Tuning a minibinder against a Naegleria flavodoxin-like protein

The starting design is a helical minibinder of 78 residues that rests its third and fourth helices, and the loop between them, against a flavodoxin-like domain-containing protein from Naegleria. Every structure and outcome here is a computed prediction, untested by experiment.

The target, possibly one domain of the full protein: MSNTTKTILILYASQSGTSEYLSSQLYENLKLKLSDIVHNIQCDSIENFEQYFFNPLQQPTLYLFVISTSMEGSPPSSMSDFSDYISTQKAMTVFSNPNFEYSIFGNGNSNYEETYQQASRQFKEVLISKFNRNPLIECREGDQSEGNAESEFEEWESSIIHYFKRDD

The starting binder: MRDLSGYSPEEQEVLRLLDAGHDPADILREKARGYGLSDEDTEALVAFLEQMPRRSNPDVVLLAVAFARRLARERAAQ

In silico complex, binder last:
Amino acid sequence: MSNTTKTILILYASQSGTSEYLSSQLYENLKLKLSDIVHNIQCDSIENFEQYFFNPLQQPTLYLFVISTSMEGSPPSSMSDFSDYISTQKAMTVFSNPNFEYSIFGNGNSNYEETYQQASRQFKEVLISKFNRNPLIECREGDQSEGNAESEFEEWESSIIHYFKRDD
Amino acid sequence: MRDLSGYSPEEQEVLRLLDAGHDPADILREKARGYGLSDEDTEALVAFLEQMPRRSNPDVVLLAVAFARRLARERAAQ
């Protein structure tokens, strides 16, 4: 099962730089631990999404999204073009493609209350409800006000590594 | 002005050091050593932080310190 994925793409939407920090650490650790299994591992800001969403998606690809939510509940501005993209017919063909797999880490702050994790949860809801796509690996959320973002992120990273190493 | 009421005492210390103009790398180094990390682990964490574009952002520094604390706990459990 883990041997079918050919590409891992880490795409972050960062406001203050924390999602970029988390994603860069994930990238280094996945390169270290999975390069023998997954030969193409890349990490970039989601503002550059177009070069990663070619249609057709011809190989099994795992998209790992690391998304911050602003105090107002909107995604970071770096994600605005991607948010417009997910409403398009082109996005429908990509997200419905059997080669599309994903997971999401939401980086939030529960002091925002009603807007907590809104960006990541809204994106996940679109993938599940509109495109009928469940995540390949259980999504997780970190809370900066609780001080658990690092531990939740490491658990998420560990679950990704375990997924690929279960049959290795 | 930053509201510190939502931060732990340790986080407040890091934020105060940043506000006083201390180098983020030096803060992380001191915290990592205080947690008991080896010089090798400490310098690897510092080098990683120094490569980040937002390395001076308070939330990034707090995150780096949290990872240092977690790594120290893992080393102590070995």

Binder residues F48, M52, V60, L63, A64 and F67 surround Y21, on a target helix. The binder's R54 and N57 meet the target loop around S16, and farther along helix 4, R70 forms a salt bridge with target E154. Substitutions are always in the binder, and each mutant is compared with the parent, meaning the best design so far.

1. Do F48→H, N57→R, V60→L and A66→R compromise recognition of the target? Yes, predicted recognition is severely compromised. In the parent, F48 covers target Y21, S24, Q25 and E28, while V60 fits against G17, T18 and Y21. N57 hydrogen-bonds to the target's S16 backbone, and A66 touches its E150. The mutant cannot be placed reliably, so its contacts are unknown, but three larger side chains may crowd a close fit.

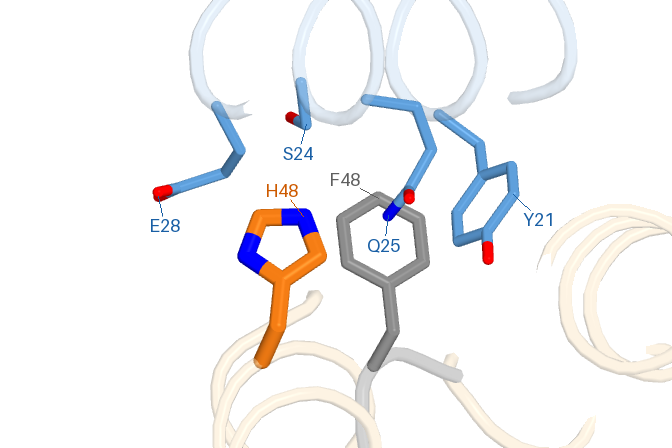
F48→H beside target Y21, S24, Q25 and E28, with the old side chain gray, the new one orange and target residues blue. Each close-up shows one of several predicted models, with close polar atoms joined by dashes; the text goes by what most predictions agree on, which may be fewer bonds.

2. Is N57→D with D59→E an upgrade over the parent for binding? No, it is predicted to be a large downgrade. The parent's N57 bonds to the backbone of target S16, while D59 only grazes S16, T18 and Q144. No dependable arrangement emerges for the mutant. Aspartate lacks asparagine's hydrogen-bond donor, which may matter beside that backbone, though the two substitutions cannot be separated.

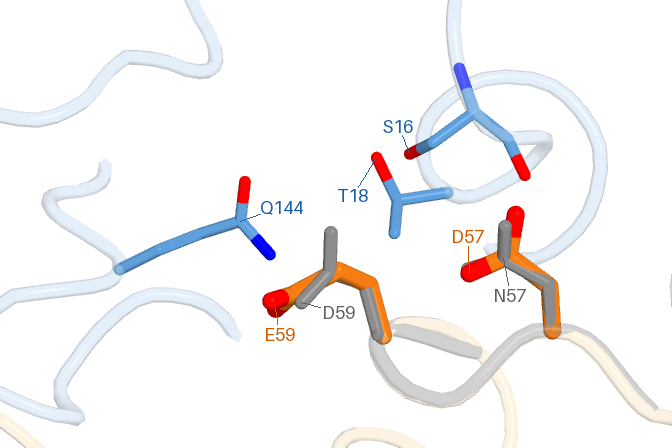
D59→E and N57→D, laid onto the parent's pose, near target S16, T18 and Q144.

3. So if I introduce R54→E and R70→N, does binding go down? Yes, predicted binding drops sharply. In the parent, R54 lies along target S16 and G17, and R70 rests against E150 and pairs with E154. The mutant's position is uncertain, but asparagine cannot make that salt bridge, and trading two positive charges for a negative one probably suits this acidic surface poorly.

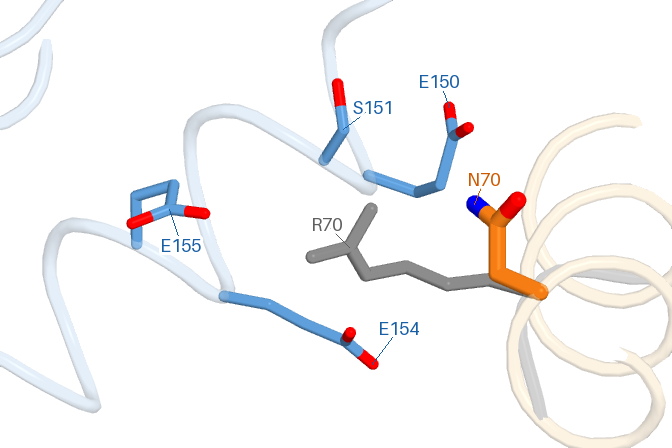
R70→N, overlaid on the parent's pose, with target E150, S151, E154 and E155.

4. Do M52→I, R54→T, A66→Y and F67→D compromise recognition? Yes, modelled recognition suffers greatly. The parent's M52 touches target Y21 and S24, R54 meets the target loop, A66 abuts E150, and F67 spans Y21, L22, Q25, E150 and E154. With no trustworthy complex to inspect, one plausible cause is that aspartate removes a broad nonpolar surface and brings negative charge near two target glutamates.

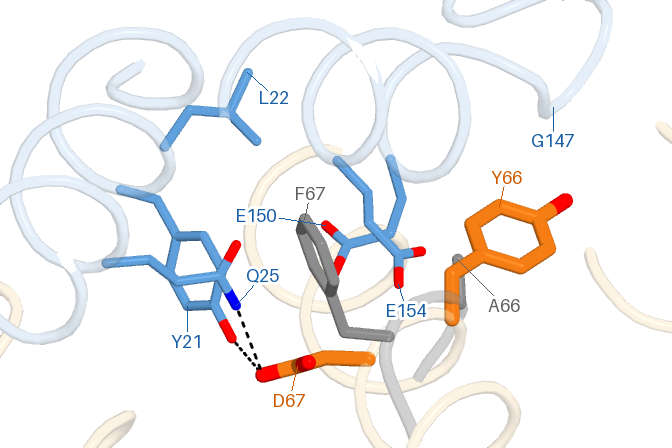
F67→D and A66→Y among target Y21, L22, Q25, E150 and E154.

5. Is G6→K with M52→N an upgrade for binding? Yes, it is a predicted upgrade, and this mutant becomes the parent. Where glycine merely brushes target S145, K6 forms a salt bridge with E146. N52 exchanges methionine's contact with target Y21 and S24 for a hydrogen bond to the G17 backbone. The binder's R70 and R73 also gain salt bridges with target E157 and E154, respectively, while N57 eases away from target S16 and F67 from E154. The new polar pairings seem to outweigh those losses.

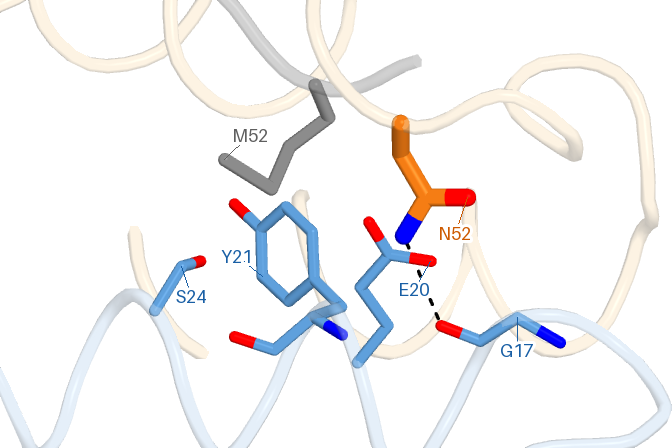
M52→N with target G17, E20, Y21 and S24.

6. If I introduce F48→Y, R54→E, V60→N and L63→R, does binding go down? Yes, computed binding falls steeply. The parent's F48, V60 and L63 all press against target Y21, with L63 also reaching T18 and L22, while R54 lines the target loop. The mutant has no well-defined placement. Polar groups at 60 and 63 would probably have to shed water without finding good partners.

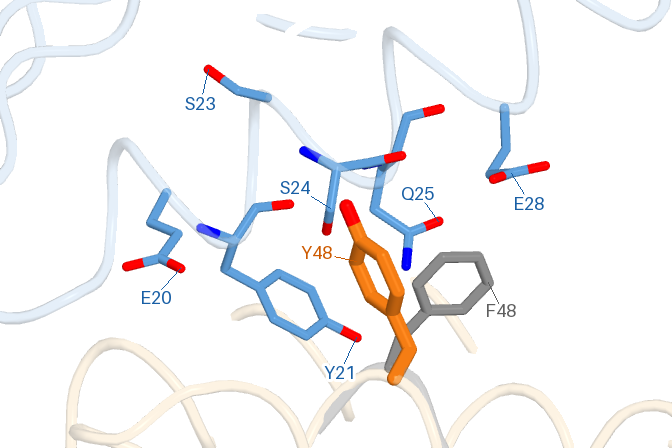
F48→Y, set onto the parent's pose, near target Y21, S24, Q25 and E28.

7. Do L15→F and R54→H compromise recognition? No, predicted recognition improves, and both are carried forward. H54 keeps arginine's contacts with target S16 and G17 and adds a hydrogen bond to the Q15 backbone, while the binder's N57 regains its bond to the S16 backbone. Position 15, in helix 1, makes no lasting target contact with either side chain. The compact, polar histidine offers the more visible explanation, but an indirect contribution from F15 remains possible.

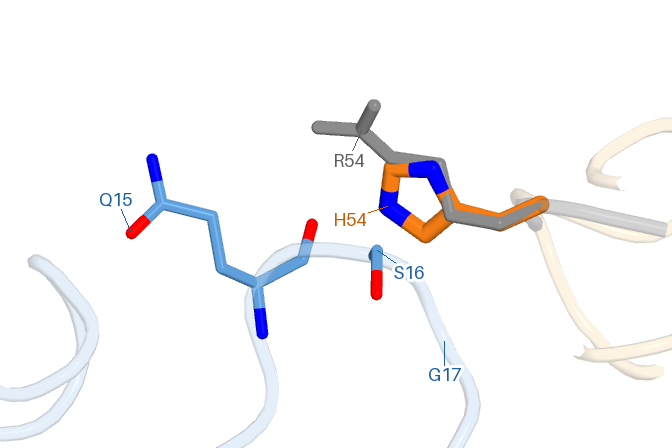
R54→H beside target Q15, S16 and G17.

8. Are K6→H, E11→N, F48→Y and F67→Q an upgrade over the parent? No, they are a major downgrade in predicted binding. H6 loses the salt bridge with target E146, and position 11 swaps a faint touch on G147 for one on E150. Y48 gains a hydrogen bond to the target's Q25 backbone but leaves E28. Q67 bonds to target Y21 but gives up L22 and E150, and the binder's R70 loses its pairing with E150. The new hydrogen bonds apparently do not repay the lost packing and charge pairs.

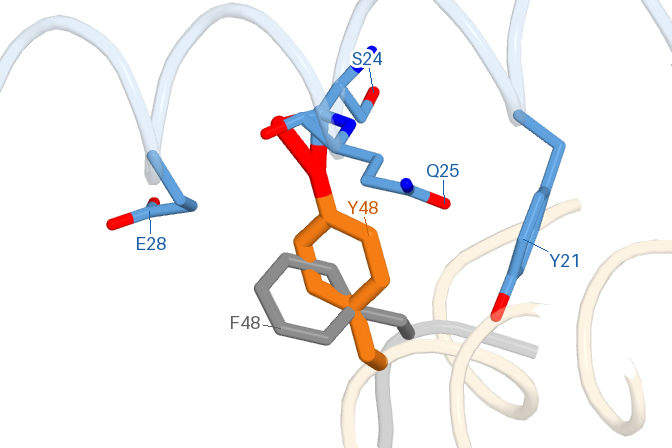
F48→Y with target Y21, S24, Q25 and E28.

9. So if I introduce F48→N and L63→K, does binding go down? Yes, it is expected to drop a long way. The parent's F48 covers target Y21, Q25 and E28, and L63 nestles among T18, Y21 and L22. How the mutant would sit is unresolved, but making both residues polar likely strips away much of the hydrophobic cover around Y21.

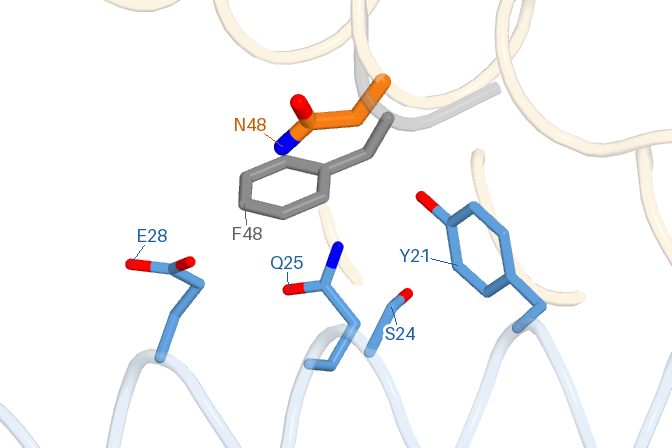
F48→N, superimposed on the parent's pose, by target Y21, S24, Q25 and E28.

10. Do H54→Y and N57→D compromise recognition? Yes, predicted recognition is compromised. Y54 still lies against target S16 and G17 but lacks histidine's bond to the Q15 backbone. D57 only skims target S16, without asparagine's hydrogen bond. Closeness alone seems insufficient at this loop, where the backbone offers specific bonding partners.

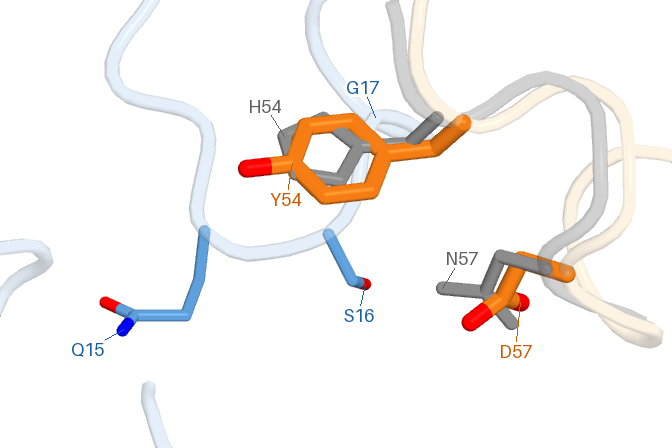
H54→Y and N57→D next to target Q15, S16 and G17.

11. Are E11→A, F48→V, L49→F and F67→L an upgrade for binding? No, the prediction is a steep downgrade. A11 loses a light touch on target G147, while F49 makes fuller contact with Y21. V48 retains target Y21 and Q25, and L67 retains Y21 and E150 but misses L22 and Q25. Elsewhere, N57 loses its bond to target S16, and R70 touches S151 but loses its bridges to E150 and E157. Smaller side chains at 48 and 67 may reseat the binder at the expense of its polar contacts.

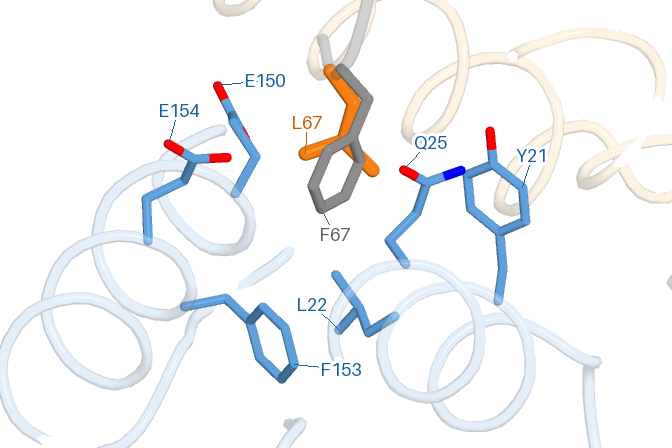
F67→L amid target Y21, L22, Q25, E150, F153 and E154.

12. If I introduce F48→H and N52→F, does binding go down? Yes, modelled binding drops. H48 stays against target Y21 and hydrogen-bonds to Q25 but no longer reaches E28. F52 spreads over target G17, E20 and Y21, yet cannot make asparagine's backbone bond. The binder's H54 gains a bond to target S16, while P53 parts from target E20 and R70 from E150. With such mixed changes, the contacts do not single out a cause.

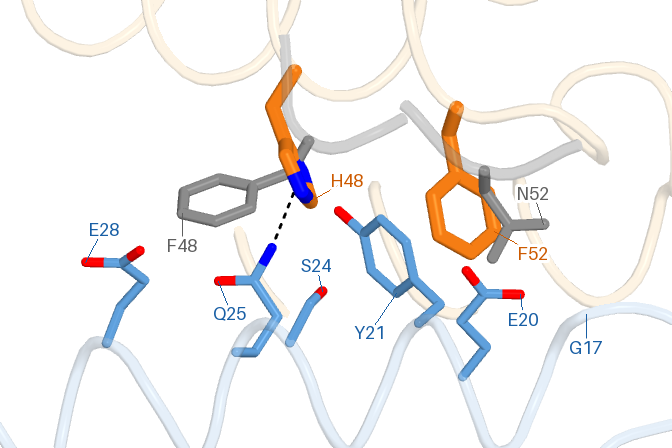
F48→H and N52→F with target G17, E20, Y21, Q25 and E28.

13. Do E11→Q and L71→F compromise recognition? No, computed recognition improves, giving a new parent. Glutamate at 11 hardly reaches target G147, whereas glutamine hydrogen-bonds to its backbone. The amide supplies a donor and removes a negative charge near an acidic stretch, which may offset the lost packing of P53 against target E20 and R70 against E150. Neither residue at 71 steadily touches the target, so any part F71 plays is unexplained.

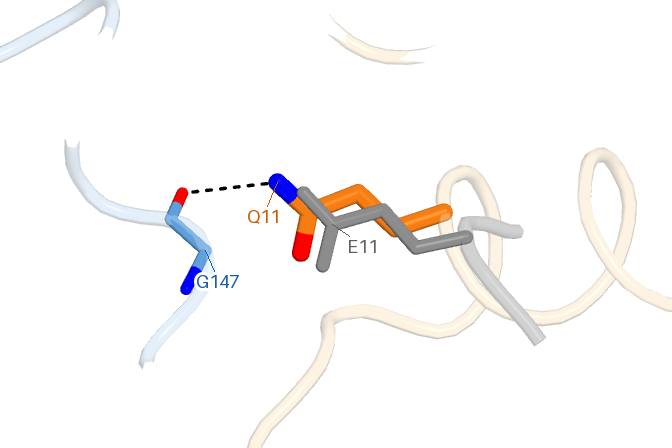
E11→Q beside target G147.

14. Are D41→E, T42→V, L45→N and F67→R an upgrade over the parent? Yes, they are an upgrade in predicted binding, and all four are kept. R67 preserves contact with target Y21 and Q25, gives up L22, E150 and F153, and forms a salt bridge with E28. Its long stem can plausibly replace part of the ring's surface while its tip reaches the acid. Positions 41 and 42 stay off the interface, and N45 loses leucine's glancing contacts. P53 returns to target E20, though N52 sits less snugly on G17 and R70 loses its E150 bridge and nears the target's like-charged K33. R67 is the likeliest contributor, but it is not tested alone.

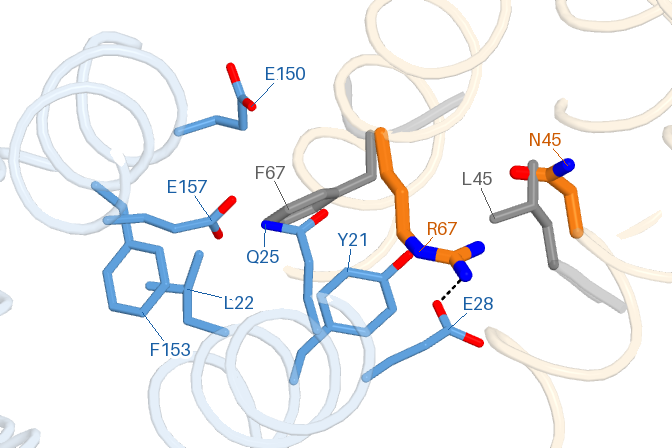
F67→R and L45→N with target Y21, L22, Q25, E28, E150 and F153.

15. So if I introduce N52→L and V60→N, does binding go down? Yes, predicted binding drops heavily, and the parent stays. Its N52 bonds to the target's G17 backbone, and V60 fits against G17, T18 and Y21. The mutant cannot be positioned with confidence, but it puts a nonpolar group at a hydrogen-bonding site and a polar one at a packing site, probably mismatching both.

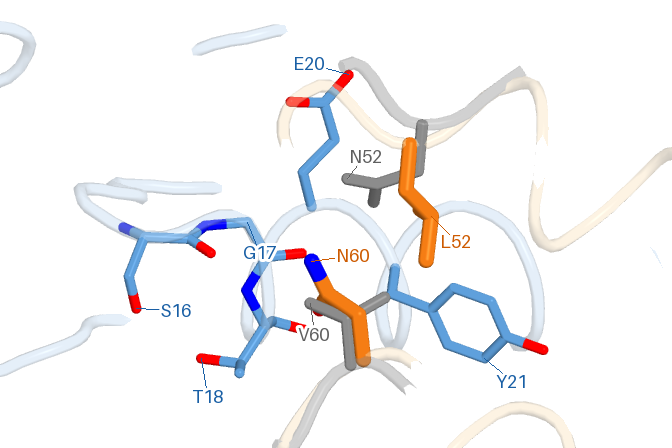
V60→N and N52→L, laid onto the parent's pose, near target G17, T18 and Y21.

The best design overall is mutant 14, with a confidently modelled interface and far better predicted binding than the start. It carries G6→K, E11→Q, L15→F, D41→E, T42→V, L45→N, M52→N, R54→H, F67→R and L71→F.

Its sequence: MRDLSKYSPEQQEVFRLLDAGHDPADILREKARGYGLSDEEVEANVAFLEQNPHRSNPDVVLLAVARARRFARERAAQ

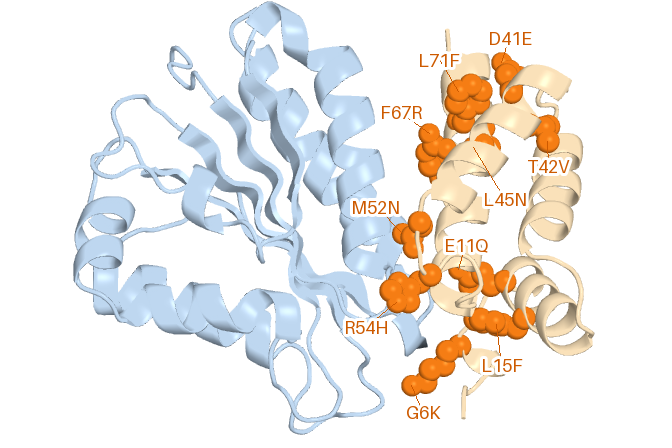
The final complex, with the target pale blue, the binder pale orange and side chains that differ from the start as orange spheres.

The predictions favor a nonpolar center around target Y21, built from the binder's F48, V60, L63 and A64. Every mutant that alters 48, 60 or 63 fares worse, although substitutions always come in groups, so individual preferences are inferences. Position 67 appears to need a large side chain that lies against both target Y21 and Q25, either phenylalanine or an arginine that also reaches E28.

Around that center, the predictions favor side chains that can hydrogen-bond to the target's backbone: N52 to G17, N57 to S16 and Q11 to G147. H54 fits against target S16 and G17, though its bond to Q15 is not evident in the final design. Positive charges suit the target's glutamates, with K6 meeting E146, R70 meeting E154 and E157, and R73 meeting E154. The changes to avoid, on these predictions, are polar residues at 60 and 63, hydrophobic replacements for N52, smaller residues at 48 and 67, and acids at 54, 57 and 67.